# Mutating a minibinder against translation initiation factor 1A

The target is translation initiation factor 1A from Candidatus Lokiarchaeota archaeon.

Target sequence: MPSRKSNKNSPHTTRRVRLPDRQDDEMFALVIEIYGGDRMLLKCEDGVTRIGIIRGKIRKRMWCRLGDIVLCIPWDWETKVKGKKEKALIVWRYTRTQVYWLENNGYLNEHLDLNNI

Starting minibinder: QSEPEREIDRMIDRFISMSQEEYEEWVDDLWEEIYRAFRELLRRYGLSEDELYDLLYYFDERSLAYVRSGNASEEQFDRLDEGADFLQDVIDRI

Predicted complex (target, then binder):
């Protein structure tokens, strides 16, 4: 009997909201300020505030707004300079329904809530 | 409420009302129908880039409202998620 597990008619019970790949240093971040263009201010789940820069290979127009949740990768080879904010590369943006799922499943910590900013 | 926003509401109503069997059978035709509807809206109303992203966020807000009401099945959640992805693709191509 043929198996059709990759068929679109098959249940997609393993489809889940994307989670951070910790081996690539991906982390959740909250958009707390929009600078315009491809730049914004992120409060990352590690508590550090970083300048988020949109990755050029993400969907052509990622338009983030205040309060969105994204995935980012810290720009860790830029030296830490006093008074200069770290940067991060934004690699993913969540829809609001995906954020709701993340919240209900306990993935978002206290740094990722606008009420704590 | 604008006519483009009413089109978004109709789209969500279609995603929500279909059985999973219907959705899987007709999903490609449904996406083509929605794409053509959006191109017609753009042609008729001359929507700006900002207005297109406002519509994406409108879809997002309406989807969230449905999901928070406790009515969304796992399959309906997945359809709304796919719809958001599709609308982003449509906007990118326009």
């Amino acid at each position: 009997m043929p198996s059709r597990k990759s068929n679109k008619n098959s249940p997609h019970t393993t489809r889940r909201v994307r989670l951070p790949d910790r081996q690539d240093d991906e982390m959740f971040a909250l958009v707390i300020e929009i600078y315009g263009g491809d730049r914004m201010l992120l409060k990352c789940e590690d508590g550090v505030t970083r300048i988020g820069i949109i990755r050029g290979k993400i969907r052509k127009r990622m338009w983030c707004r205040l309060g969105d949740i994204v995935l980012c990768i810290p720009w860790d080879w830029e030296t830490k300079v006093k008074g200069k904010k770290e940067k991060a590369l934004i690699v993913w943006r969540y829809t609001r329904t995906q954020v709701y799922w993340l919240e209900n499943n306990g993935y978002l910590n206290e740094h990722l809530d606008l009420n704590n900013i | 409420q604008s006519e483009p926003e009413r089109e978004i509401d109709r789209m969500i109503d279609r995603f929500i009302s279909m059985s999973q069997e219907e959705y899987e059978e007709w999903v490609d035709d449904l996406w083509e129908e929605i794409y053509r509807a959006f191109r017609e809206l753009l042609r008729r109303y001359g929507l700006s880039e900002d207005e297109l992203y406002d519509l994406l966020y409108y879809f997002d807000e309406r989807s969230l409202a449905y999901v928070r009401s406790g009515n969304a099945s796992e399959e309906q959640f997945d359809r709304l998620d796919e719809g958001a992805d599709f609308l982003q693709d449509v906007i990118d191509r326009i």

All structures and binding changes here come from a model's predictions of each variant's interface, not from measurements.

## Trial 1: Q88H

Q88, on the binder's fourth helix, hydrogen bonds to the backbone of target R61. Judged against the starting design, Q88H confers diminished predicted binding. The variant cannot be placed reliably, but a rigid ring may fail to reproduce glutamine's bond.

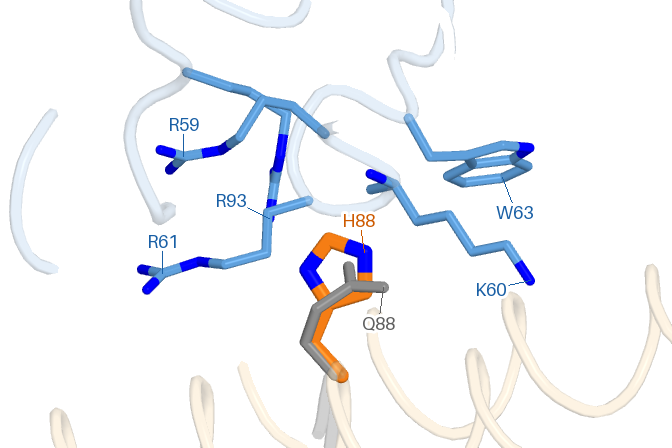
Q88H near target R59, K60 and R61, with the old side chain gray, the new one orange and target residues blue. Each close-up shows one of several predicted models, with close polar atoms joined by dashes; a bond that most other predictions lack is treated as absent in the text.

## Trial 2: L64I

L64, on the binder's third helix, rests against target R96 and Y100. L64I is predicted to leave a poorer binder. Its contacts are uncertain, but isoleucine is just as hydrophobic and branches closer to the backbone, so shape probably matters here.

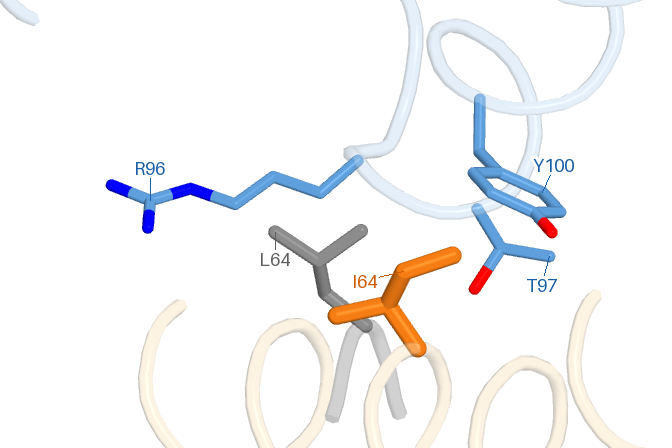
L64I beside target R96, T97 and Y100.

## Trial 3: E74H

E74, on binder helix 4, only grazes target T13 and R16. Predicted binding under E74H is impaired. No dependable structure emerges, and such faint original contacts do not explain the drop.

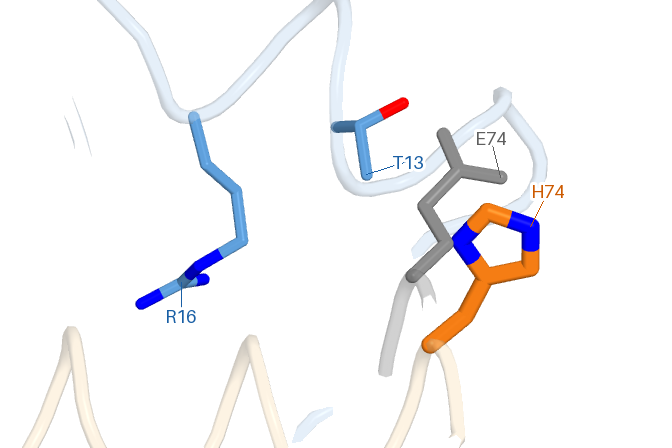
E74H with target T13 and R16.

## Trial 4: D89E

D89, also on binder helix 4, has no lasting contact with the target. The binder with D89E roughly matches the working design in the predictions. Its placement is unsure, though keeping the charge is a mild change. The starting sequence remains the working design.

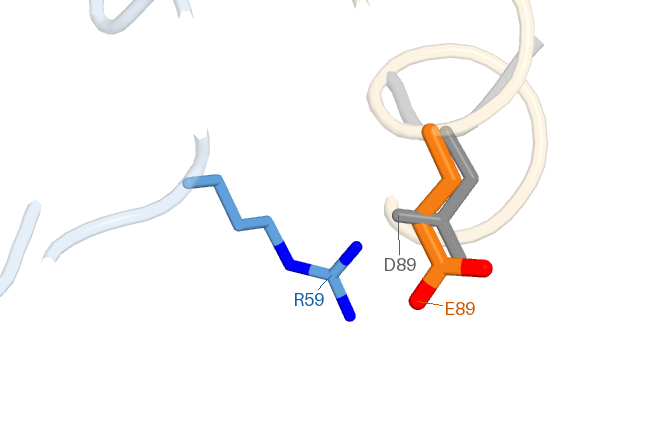
D89E, overlaid on the earlier design's pose, near target R59.

## Trial 5: Y57N, D85N and D92Y

Y57, on binder helix 3, lies against target R65 and hydrogen bonds to target D68 and the backbone of W63 and R65. On helix 4, D92 touches target K60, while D85 has no regular partner.

Together, the mutations confer diminished predicted binding, with no clear pose. Losing the well-connected tyrosine is a plausible cause, but so is removing two negative charges near a basic surface.

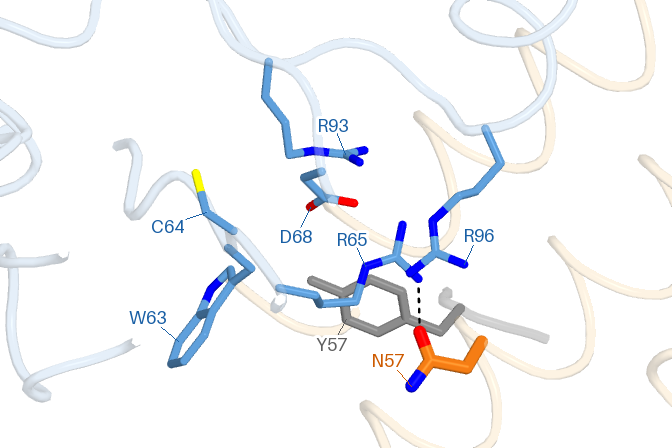
Y57N among target W63, R65 and D68.

## Trial 6: R68K

Binder R68, on helix 3, leans on target Y100. R68K is predicted to leave binding essentially unchanged, and is not kept. The new contacts are unresolved, but lysine's long chain could plausibly lie against the ring as arginine's does.

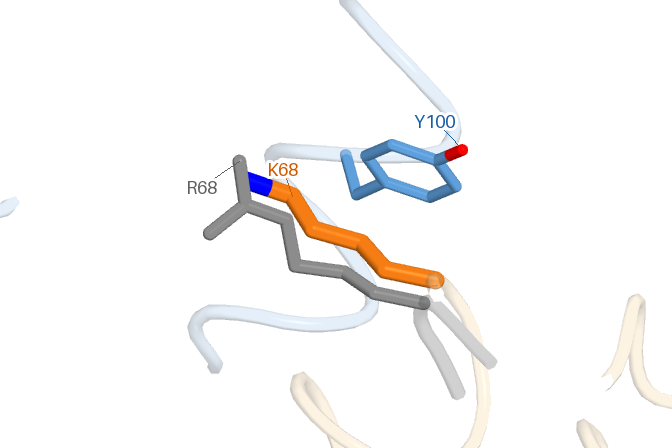
R68K next to target Y100.

## Trial 7: D81H

D81, on binder helix 4, forms a salt bridge with target R15 and both packs and hydrogen bonds with target Q98. Modelled binding under D81H is impaired. The pose is uncertain, but a mostly neutral histidine would be a poor replacement for arginine's acidic partner.

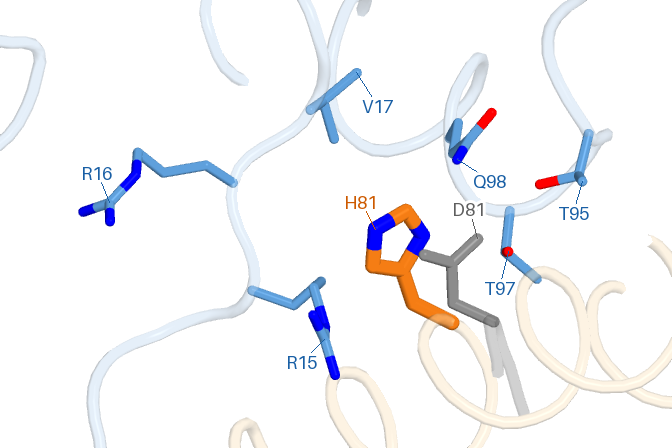
D81H with target R15, T97 and Q98.

## Trial 8: D60E

D60, on binder helix 3, packs against target T95 and R96 and hydrogen bonds to the R96 backbone. The binder with D60E is predicted to outbind the working design, and replaces it.

E60 keeps the packing and trades the backbone bond for a salt bridge with target R93, while binder F77 loses touch with target V17. The extra methylene probably brings the charge within reach of the arginine.

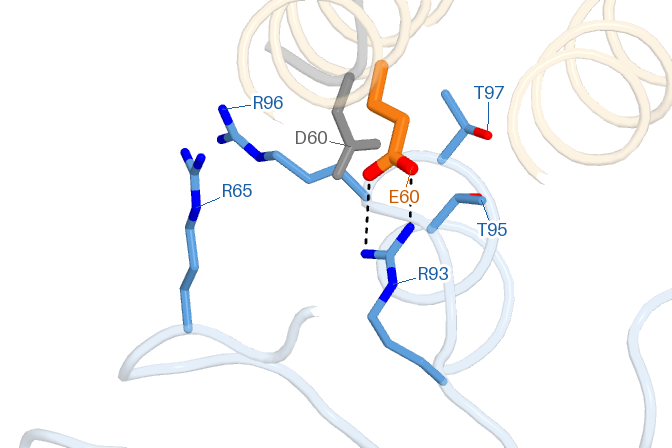
D60E beside target R93, T95 and R96.

## Trial 9: E60P, L64K and F86L

Binder E60 holds that new salt bridge, L64 nestles against target R96, T97 and Y100, and F86 on helix 4 has no consistent contact. These mutations confer greatly diminished predicted binding.

No reliable complex emerges. Proline removes the charge and may distort helix 3, and lysine puts a positive charge near target R96, but their effects cannot be separated from each other or from F86L.

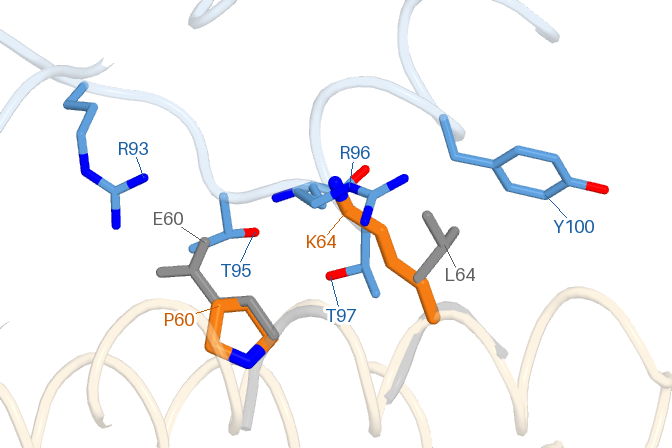
E60P and L64K, overlaid on the earlier design's pose, near target R93, R96 and Y100.

## Trial 10: F77D

F77, on binder helix 4, sits against target T97 and W101. F77D is predicted to leave a much poorer binder. The variant has no trustworthy pose, but a small, charged aspartate is unlikely to cover tryptophan as an aromatic ring does.

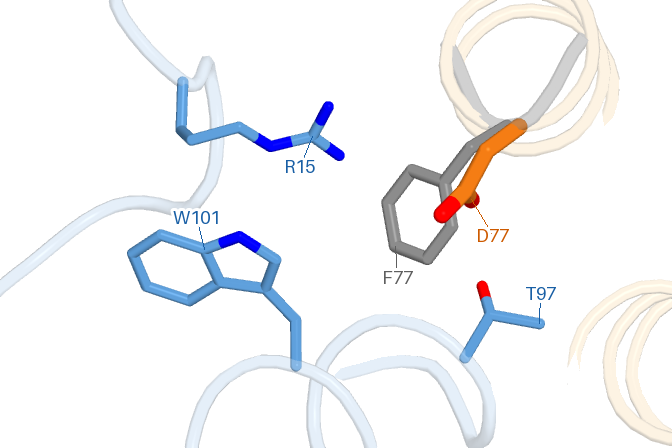
F77D, overlaid on the earlier design's pose, by target T97 and W101.

## Trial 11: Y53M

Y53, on binder helix 3, packs against target R61 and W63 and hydrogen bonds to the R61 backbone. Predicted binding under Y53M is improved, and the mutation joins D60E in the working design.

M53 gives up the hydrogen bond and lies against target W63 and R65. Binder Y57 picks up its bond to the target R65 backbone again, and binder D92 gains a salt bridge with target R59. Flexible methionine may fit the tryptophan in a way that lets other contacts settle.

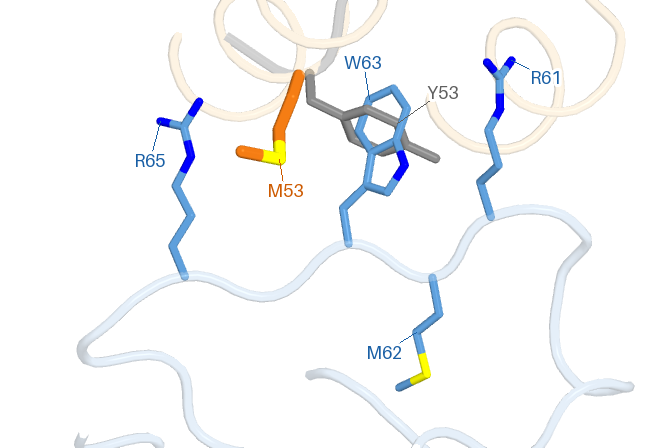
Y53M among target R61, W63 and R65.

## Trial 12: Y23F, Y57W and L64V

Y23, on binder helix 2, makes no sustained target contact. Y57 packs and hydrogen bonds with target R65 and D68, and L64 meets target R96, T97 and Y100.

The triple mutant is predicted to underperform the working design badly, and its pose is unresolved. Tryptophan lacks tyrosine's hydroxyl and valine branches early like isoleucine, so either could contribute, though no mutation is isolated.

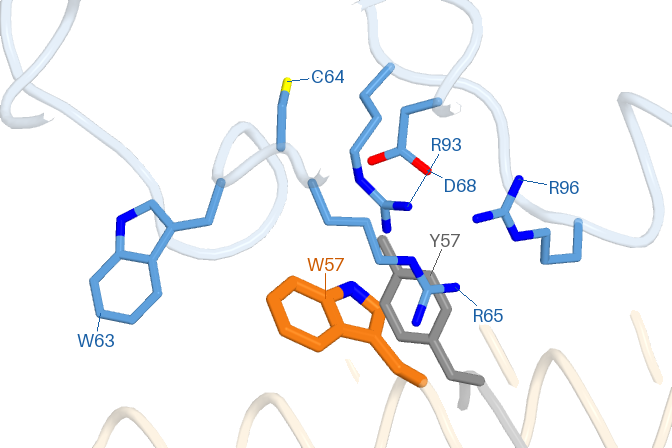
Y57W with target W63, R65 and D68.

## Trial 13: Q88E

Binder Q88 now touches target R59 as well as bonding to the R61 backbone. Q88E confers sharply diminished predicted binding.

An acid might seem suited to these arginines, but glutamate cannot donate a hydrogen bond as glutamine's amide can. That could matter if the partner is a backbone carbonyl, although no firm pose confirms it.

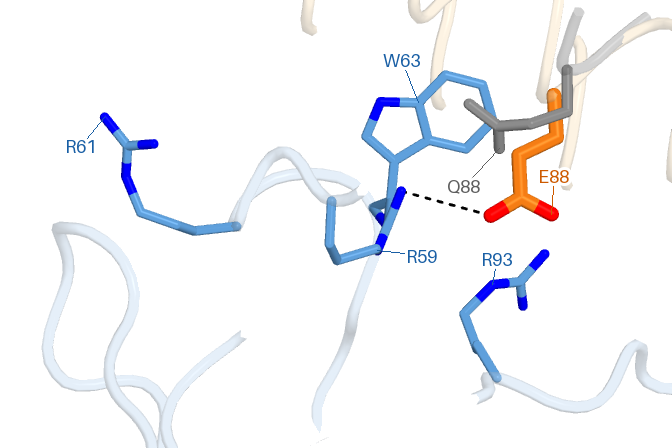
Q88E near target R59, R61 and W63.

## Trial 14: E61D

E61, on binder helix 3, packs against target R96 and forms a salt bridge with it. E61D is predicted to leave a poorer binder.

D61 pairs with target R65 instead. Binder D54 loses its own salt bridge to R65, and binder Y57 loses its bonds to target D68 and the R65 backbone. The shorter acid seems to disturb its neighbors by competing for their arginine.

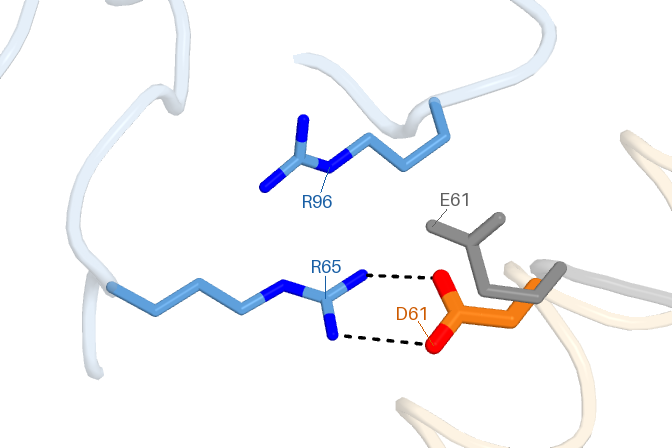
E61D with target R65 and R96.

## Trial 15: E32R

E32, on binder helix 2, has no persistent target partner. Computed binding under E32R is severely impaired, with no convincing pose. The contacts do not explain this, though reversing a charge could weaken attraction to a basic surface or unsettle the binder's fold.

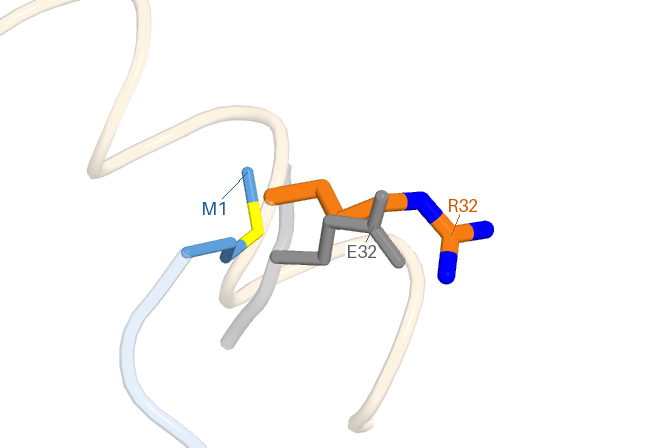
E32R near target M1.

## Trial 16: E74Q

In the working design, binder E74 now forms a salt bridge with target R15. The binder with E74Q about matches it in predicted binding, and is not adopted.

Q74 merely brushes target T14, while binder F86 gains contact with target P2. The salt bridge looks dispensable, so charge loss alone probably does not explain the E74H result.

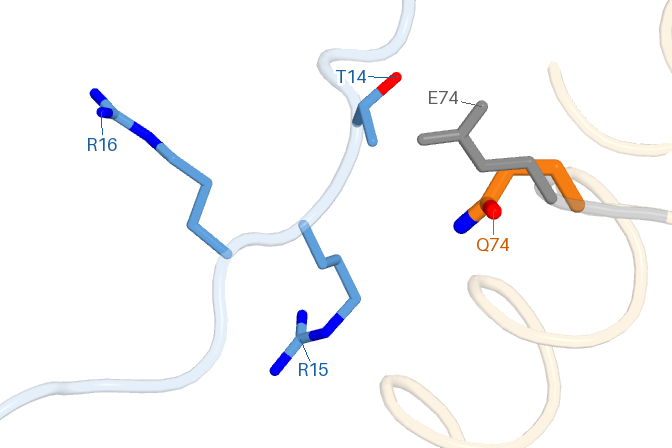
E74Q beside target T14, R15 and R16.

## Trial 17: E32A, D54Y and L64F

Binder E32 has no regular contact, D54 on helix 3 pairs with target R65, and L64 packs against target R96, T97 and Y100. The combination confers greatly diminished predicted binding.

The variant cannot be positioned with confidence. Two acids disappear and a bulky ring replaces leucine, and any of these changes could be responsible.

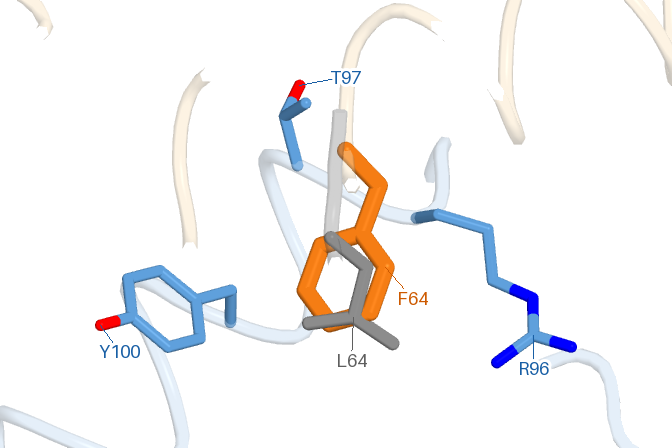
L64F with target R96, T97 and Y100.

## Trial 18: Q88N

Binder Q88 still rests on target R59 and bonds to the R61 backbone. Q88N is predicted to leave a poorer binder.

N88 loses that bond and hardly reaches target R59. Binder D92 loses its salt bridge to R59, although F86 gains contact with target P2. Taken with histidine and glutamate, this suggests the position needs both glutamine's length and its amide.

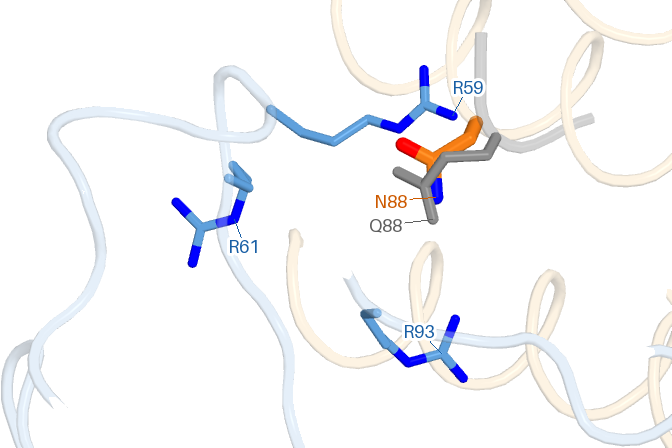
Q88N near target R59 and R61.

## Trial 19: E74P, D78E and G83L

All three positions lie on binder helix 4. E74 and D78 each form a salt bridge with target R15, while G83 has no stable target contact. Predicted binding under these mutations is greatly improved, and all are carried forward.

E78 packs against target T14 and R15 and hydrogen bonds to the R15 backbone. Binder D81 packs and forms a salt bridge with R15, and binder L56 meets target W63. Neither P74 nor L83 keeps a target contact.

Glutamate's reach may help secure this target loop, while proline near the helix's start and leucine in place of glycine may steady the binder. No mutation can be credited alone.

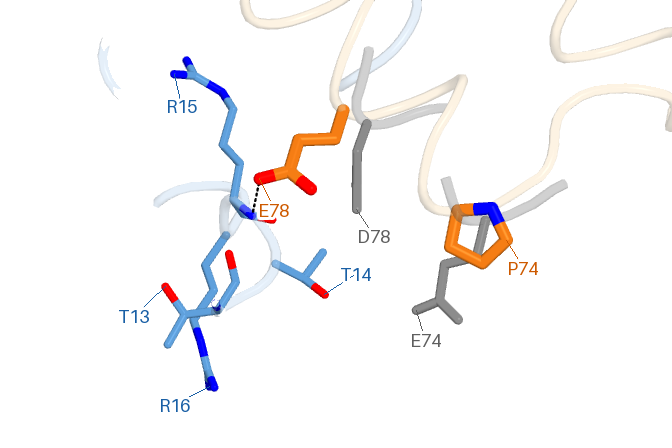
D78E and E74P beside target T13, T14, R15 and R16.

## The resulting design

The best design carries Y53M, D60E, E74P, D78E and G83L. Its interface is modelled with confidence, and its predicted binding is far better than the starting design's.

Final sequence: QSEPEREIDRMIDRFISMSQEEYEEWVDDLWEEIYRAFRELLRRYGLSEDELMDLLYYFEERSLAYVRSGNASPEQFERLDELADFLQDVIDRI

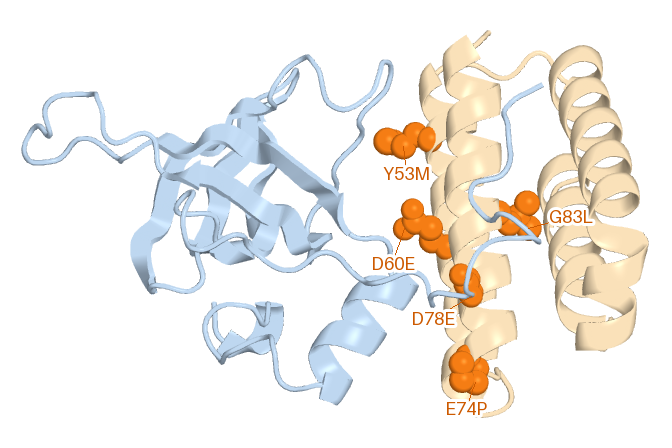
The final complex, with the target pale blue, the binder pale orange and side chains that differ from the start as orange spheres.

## What this target wants from a binder

The predictions favor well-placed acids facing the target's arginines. Binder E60 reaches target R93, E61 pairs with R96, D54 with R65, D81 and D85 with R15, and D89 and D92 with R59. Glutamate is preferred to aspartate at binder positions 60 and 61, and belongs to the favored combination at 78.

They also favor hydrophobic cover for the target's aromatic rings: binder M53, flanked by L52 and L56, on target W63, leucine at 64 on Y100, and phenylalanine at 77 on W101. Binder Y57 and Q88 supply hydrogen bonds to the backbone of the target loop around W63. Glutamine beats every alternative tried at 88, while tyrosine at 57 was only replaced alongside other mutations.

The predictions tolerate lysine at binder position 68, glutamate at 89 and glutamine at 74. They argue against isoleucine at 64, histidine at 74 or 81, aspartate at 77 and arginine at 32, and against adding an acid where a neutral amide already bonds to the target's backbone.